# Editing a minibinder against a sporulation-control protein

Let's begin with the surface our binder covers on a sporulation-control protein from Bacillales. It is the exposed edge of a beta sheet, where backbone groups are free to hydrogen-bond and hydrophobic side chains sit among polar and charged ones. Every structure and outcome here is computed, and none is measured in an experiment.

Here is the target: MILRKYMALVGIGSAKIDLILEKDIYRPGELVKGNFLVKGGTIEQQLKRIDCDLVKTCEGDKTEEEIIDSVTIFTSKLIESDATNQVPFTFRLPLTMQPAISASYRFQSRLAFKQGVESLDHDVIQVIAVNDSV

And here is our starting minibinder: MKLYKESENPVYVFFQQGYAYWLKNGDKWELFSVEVQAFGGRLSLAELEAKEKEYKRLSEEEVAQL

In silico complex, binder last:
Amino acid sequence: MILRKYMALVGIGSAKIDLILEKDIYRPGELVKGNFLVKGGTIEQQLKRIDCDLVKTCEGDKTEEEIIDSVTIFTSKLIESDATNQVPFTFRLPLTMQPAISASYRFQSRLAFKQGVESLDHDVIQVIAVNDSV
Amino acid sequence: MKLYKESENPVYVFFQQGYAYWLKNGDKWELFSVEVQAFGGRLSLAELEAKEKEYKRLSEEEVAQL
């Protein structure tokens, strides 16, 4: 138990986030629906918000990453140690998303807590945009 | 600003840049979370908090009428 408290002071053992989606293939403009599972860490933490970025990665000589759009979820929830909580999530995909053959997409999530500690847990899920026939 | 009601429980209220989620607790609607979507990157925290207040101004009656 003492080791877990020490790790939480440096961000280890803080609450973790998982993004659960119904599918991983979408069309441009589609509404993505899912839930964040927020799993309590070794200490109790007051949740302030969840940030979720849609990150585009383009193919080329150098990998480039760009935040396309972002969702911020404000919720005031006490996350008890070792407890699991759900937070509903939606994300409207931009109409301008390129098909998967030219770009790849992922969600990148981050927890922020009211007590001044921010924990960066990334929950990487690949979102593939598929158009109808061309 | 556009308002949409997407089915059952929870009730989603769409604003121009996101959703507010309302859950029914007994006979009352309670604001569960506020979701703000920023296009073309991220908004500053101050900008996001201003938009959050926009969602929170809906009354329980207004949500129930959607």

The binder's third strand pairs with the target's edge strand, around Ser70 to Phe74, and its first helix lies against target Phe74. We compare each candidate with the reference, the best design so far, beginning with this one.

## p.Glu35Gln

Binder Glu35, in the third strand, rests against target Val71, Ile73 and Thr90, hydrogen-bonding to Thr90's backbone and side chain. Glutamine keeps its shape without the charge.

The predicted verdict: destabilizing for binding. The candidate has no reliable placement on the target, so contacts cannot tell us why.

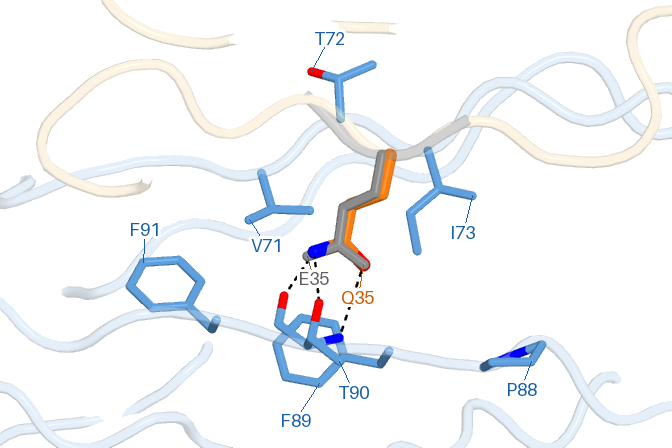
Here is p.Glu35Gln near target Val71, Ile73 and Thr90, with the old side chain gray, the new one orange and target residues blue. Each close-up shows one of several predicted models, with close polar atoms joined by dashes; some don't hold up in repeat predictions, and the text doesn't count them.

## p.Leu48Asn

Now to the binder's helix, where Leu48 leans on target Thr72 and Phe74. If asparagine is introduced, the expected verdict is severe impairment of binding. No convincing pose emerges. Plausibly, a polar amide covers that aromatic ring less well than leucine.

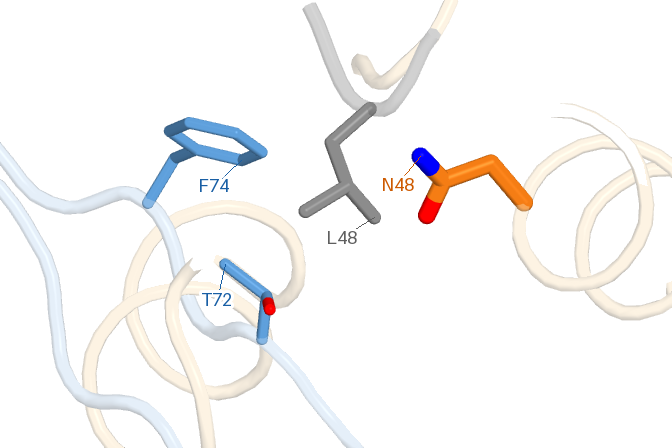
We see p.Leu48Asn, laid onto the earlier design's pose, beside target Thr72 and Phe74.

## p.Glu49Gln

Next door, binder Glu49 also touches target Phe74, and becomes glutamine. The computed binding call: greatly weakened relative to the reference. The pose is uncertain, and the old contact does not explain why charge should matter here.

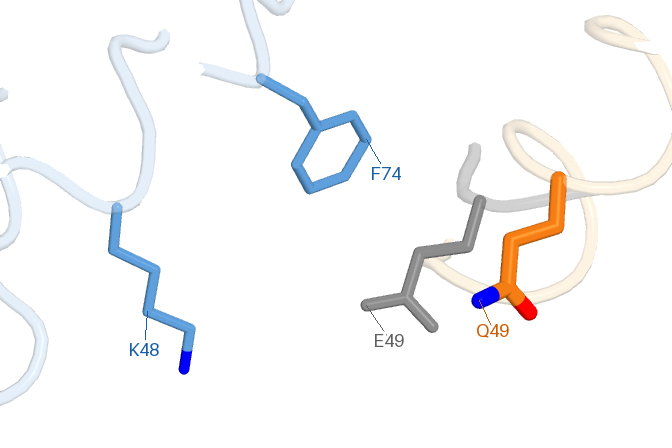
This is p.Glu49Gln with target Lys48 and Phe74.

## p.Gln37Thr

In the third strand, binder Gln37 reaches target Val71, Phe91 and Arg92, hydrogen-bonding to Arg92's backbone. If threonine takes its place, predicted binding goes down sharply. We have no trustworthy pose, but a short, branched side chain probably cannot span that distance.

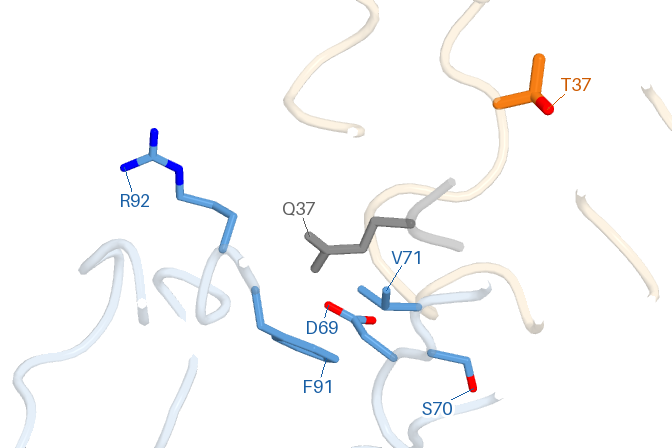
Here p.Gln37Thr is overlaid on the earlier pose, near target Val71, Phe91 and Arg92.

## p.Tyr21Phe, p.Glu35Gln and p.Ala38Ser

Binder Tyr21, in the second strand against target Pro88, loses its hydroxyl. Glu35, beside target Val71, Ile73 and Thr90, again becomes glutamine. Ala38, in the third strand and backbone-paired with target Ser70, gains a hydroxyl. Under these edits, the modelled interface becomes much stronger, and all three enter the new reference.

Phe21 still meets Pro88, Ser38 still pairs with Ser70, and Gln35 keeps its hydrogen bonds and its packing against Val71 and Ile73. In the binder's loop, Arg42 now touches target Ser70, while Gly41 loses its backbone pairing there. These small shifts hardly explain the gain. Notice that an edit unfavorable alone can belong to a favorable combination, and we cannot credit any single member.

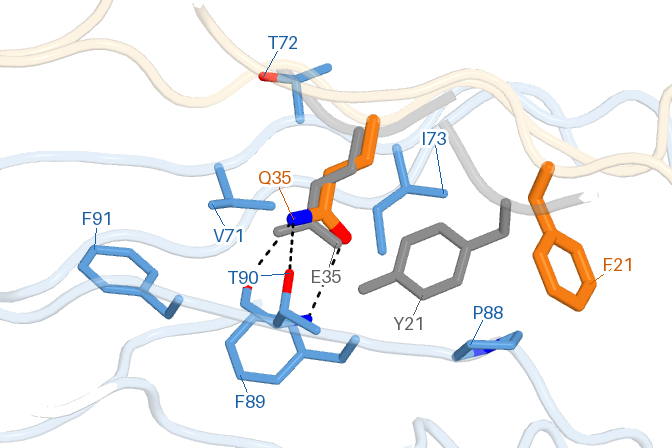
We see p.Glu35Gln and p.Tyr21Phe with target Val71, Ile73, Pro88 and Thr90.

## p.Glu52Asp

On the binder's helix, Glu52 lies against target Phe74. Aspartate keeps the charge but is one methylene shorter. The predicted verdict: strongly destabilizing for binding. No dependable pose results; perhaps that extra length is needed to reach the ring.

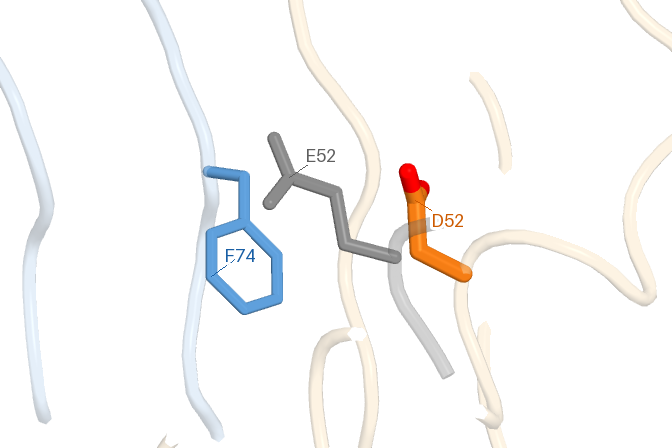
This is p.Glu52Asp beside target Phe74.

## p.Phe39Asn

Binder Phe39 ends the third strand, resting on target Asp69. If asparagine is introduced, the computed verdict is major impairment of binding.

Asn39's backbone and binder Gln37 now hydrogen-bond to Asp69, but binder Gly40 loses its backbone pairing with target Ile68, and Arg42 leaves target Ser70. The ring may help hold the adjoining loop in position.

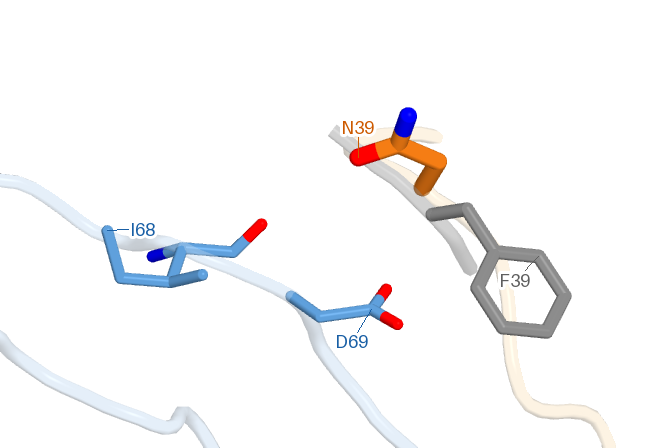
Here is p.Phe39Asn with target Ile68 and Asp69.

## p.Leu48Tyr

Binder Leu48, over target Thr72 and Phe74, now becomes tyrosine. The predicted binding call: much weaker than the reference. The candidate cannot be placed with confidence. Since both a small amide and a large aromatic fare badly, this spot seems to suit a medium-sized hydrophobic side chain.

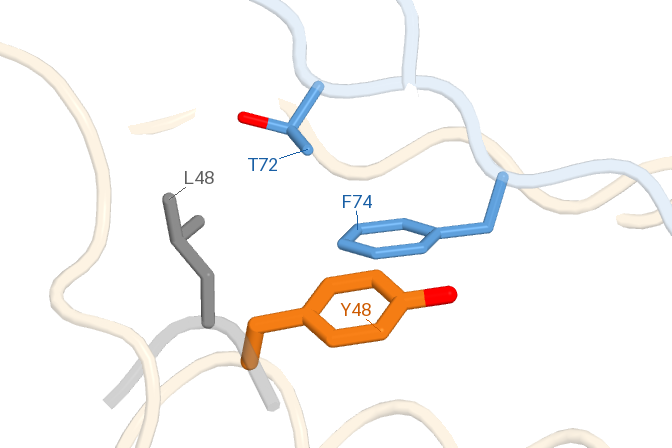
We see p.Leu48Tyr next to target Thr72 and Phe74.

## p.Ser38Asn

Binder Ser38 pairs with the backbone of target Ser70. If asparagine is put here, expected binding drops steeply.

That pairing survives, and binder Gln37 and Phe39's backbone gain hydrogen bonds to target Asp69. However, Gly41 loses its backbone bond to target Ile68, and Arg42 comes off Ser70. The larger side chain may nudge the binder's loop out of place.

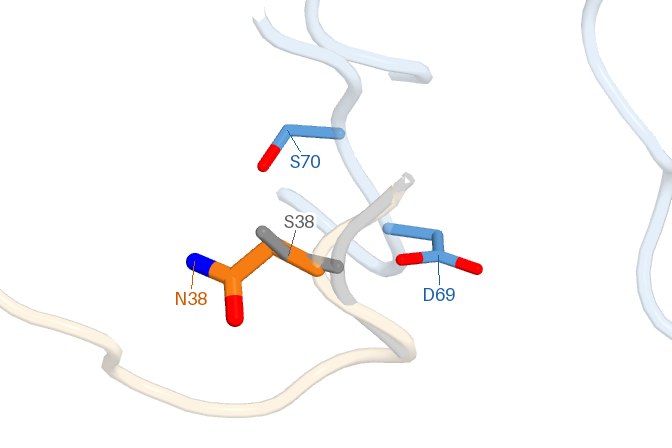
This is p.Ser38Asn near target Asp69 and Ser70.

## p.Gln35Leu

Binder Gln35 touches target Val71 and Ile73 and hydrogen-bonds to Thr90. Under a change to leucine, the predicted interface becomes stronger, and this candidate becomes the reference.

Leu35 gives up the Thr90 bonds and keeps the packing, while binder Tyr19 gains a hydrogen bond to target Pro88's backbone. Leucine probably suits its hydrophobic neighbors, and it avoids the cost of stripping water from a polar group.

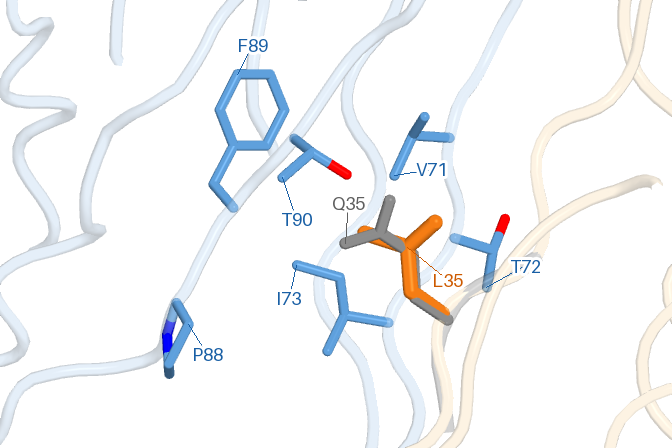
Here is p.Gln35Leu among target Val71, Ile73, Pro88 and Thr90.

## p.Phe32Tyr, p.Val36Thr and p.Ser38Tyr

These all sit in the binder's third strand. Phe32 contacts target Lys77, Val87 and Pro88, and its backbone bonds to Thr75. Val36 and Ser38 pair with the backbones of target Thr72 and Ser70.

The computed verdict: heavily destabilizing for binding. Without a credible pose, we cannot separate added polarity at positions 32 and 36 from added bulk at 38.

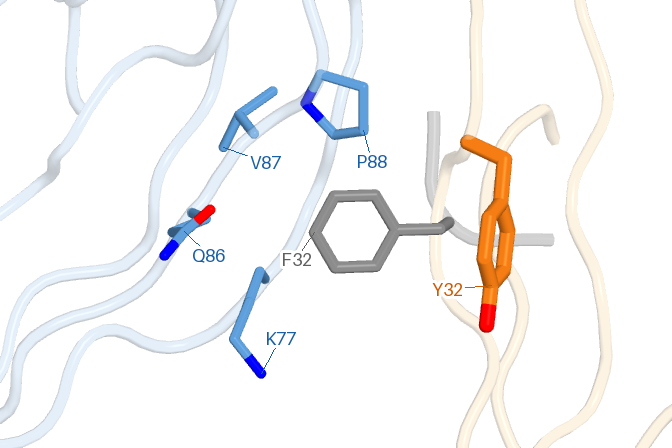
We see p.Phe32Tyr, placed on the earlier pose, with target Lys77, Val87 and Pro88.

## p.Lys28Arg, p.Phe32Asp and p.Phe39Gly

Along the same strand, binder Lys28 has no lasting target contact, Phe32 meets target Lys77, Val87 and Pro88, and Phe39 meets target Asp69. If these edits are introduced, the predicted verdict is severe impairment of binding.

Arg28 remains uninvolved. Asp32 forms a salt bridge with Lys77 but loses the ring's packing. Gly39's backbone and Gln37 bond to Asp69, and Leu35 reaches target Phe89. Meanwhile, binder Gly40 and Gly41 unpair from target Ile68, and Tyr19 loses its bond to Pro88. The new contacts apparently cannot make up for the missing rings and loosened loop.

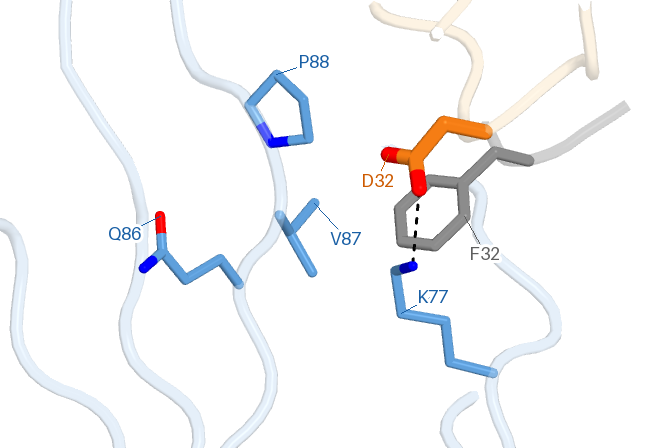
This is p.Phe32Asp beside target Lys77, Val87 and Pro88.

## p.Val34Asn, p.Leu35Asn and p.Glu49Val

In the binder's third strand, Val34 pairs with target Phe74's backbone and Leu35 covers target Val71 and Ile73. Glu49 touches Phe74 from the helix. With all three replaced, the modelled binding call is far weaker than the reference.

No clear pose appears. Asparagines could cost both hydrophobic contact and strand stability, although the helix edit may contribute too.

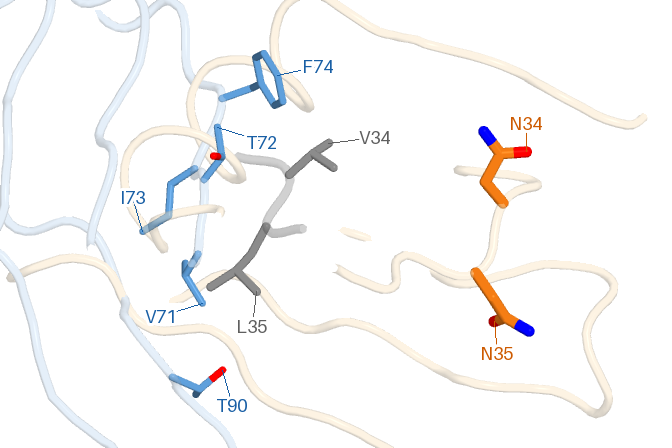
Here p.Leu35Asn and p.Val34Asn are laid onto the earlier pose near target Val71, Ile73 and Phe74.

## p.Val34Met, p.Leu35Phe and p.Arg42Gln

Binder Val34, paired with target Phe74, and Leu35, on target Val71 and Ile73, both grow. The loop's Arg42 loses its charge; in the reference it salt-bridges to target Asp53, touches Ser70 and sits near the like-charged Arg110. If these edits are applied, predicted binding falls a long way.

The placement is unreliable, so crowding along the strand and loss of the salt bridge remain only possibilities.

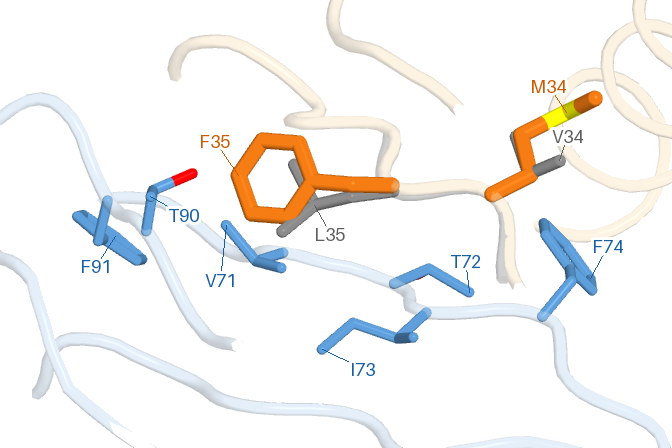
We see p.Leu35Phe and p.Val34Met with target Val71, Ile73 and Phe74.

## p.Lys28Thr, p.Val36Ile and p.Ser38Ala

Binder Lys28 has no regular partner on the target, while Val36 and Ser38 pair with target Thr72 and Ser70. Under these edits, the computed interface becomes much weaker.

There is no firm pose to explain it. It is tempting to blame the return to alanine, but the accompanying edits prevent that conclusion.

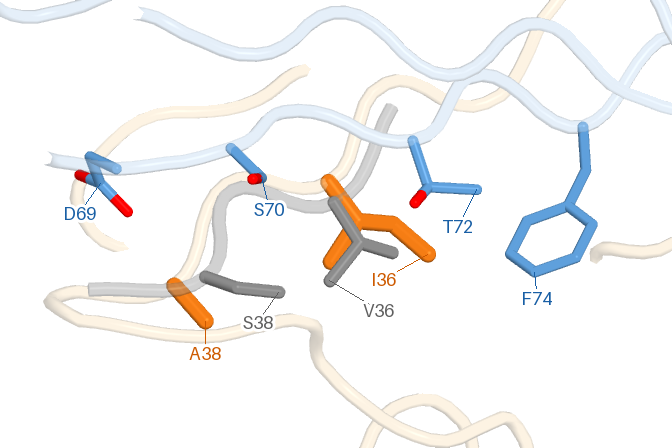
These are p.Val36Ile and p.Ser38Ala near target Ser70, Thr72 and Phe74.

## p.Lys2Glu, p.Tyr19Phe and p.Phe32Asp

Binder Lys2, in a loop, makes no consistent target contact. Tyr19, in the second strand, touches target Thr90 and bonds to Pro88's backbone, and Phe32 lies against target Lys77, Val87 and Pro88. The predicted verdict for these edits: strongly destabilizing for binding.

The pose is unresolved. Both candidates carrying Asp32 fare badly, which suggests the ring matters, though neither isolates it, and losing Tyr19's hydroxyl could also hurt.

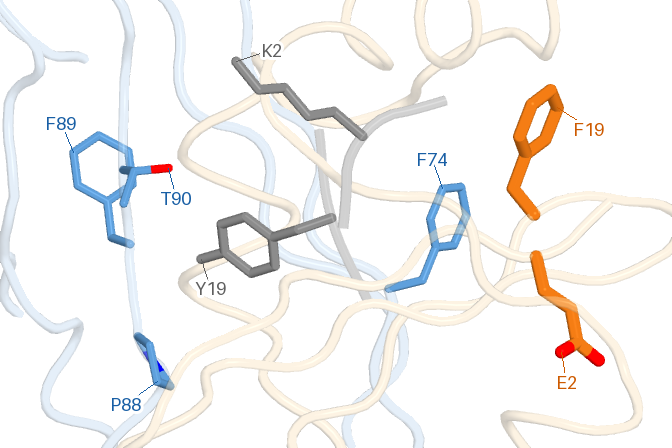
Here p.Tyr19Phe and p.Lys2Glu are set onto the earlier pose, with target Pro88, Phe89 and Thr90.

## What this target wants from a binder

The best design overall carries p.Tyr21Phe, p.Glu35Leu and p.Ala38Ser. It is predicted to bind far better than the start, with a confidently modelled interface.

Its sequence is: MKLYKESENPVYVFFQQGYAFWLKNGDKWELFSVLVQSFGGRLSLAELEAKEKEYKRLSEEEVAQL

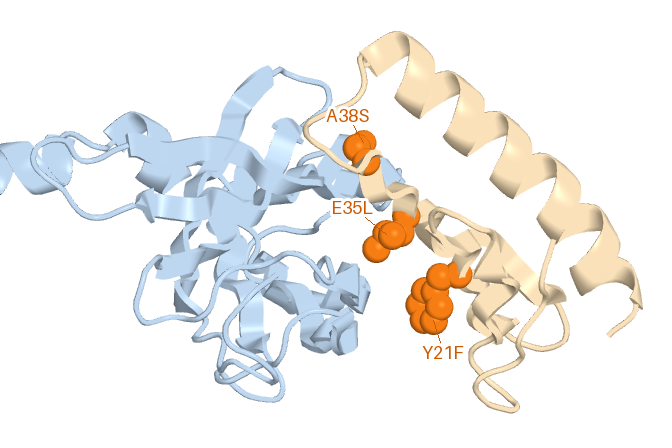
The whole final complex shows the target in pale blue and the binder in pale orange, with side chains that differ from the start as orange spheres.

So what do the predictions favor? First comes backbone pairing: binder positions 34, 36 and 38 against target Phe74, Thr72 and Ser70, continued by Gly40 and Gly41 against target Ile68. The best design has valines at 34 and 36 and a small serine at 38.

Around that strand, they favor leucine at 35 for target Val71 and Ile73, a long glutamine at 37 reaching target Arg92, and phenylalanine at 39. On the helix, they favor Leu48, Glu49 and Glu52 gathered around target Phe74. The binder's aromatics at 19, 21 and 32 near target Pro88, and its Arg42 facing target Asp53, also look worth keeping, though that evidence comes from combined edits.

Finally, the predictions argue against shortening positions 37 or 52, neutralizing 49, making 48 polar or bulky, and placing asparagine at 38 or 39. Extra hydrogen bonds to target Asp69 appear to be a poor trade when the binder's loop loses its backbone pairing.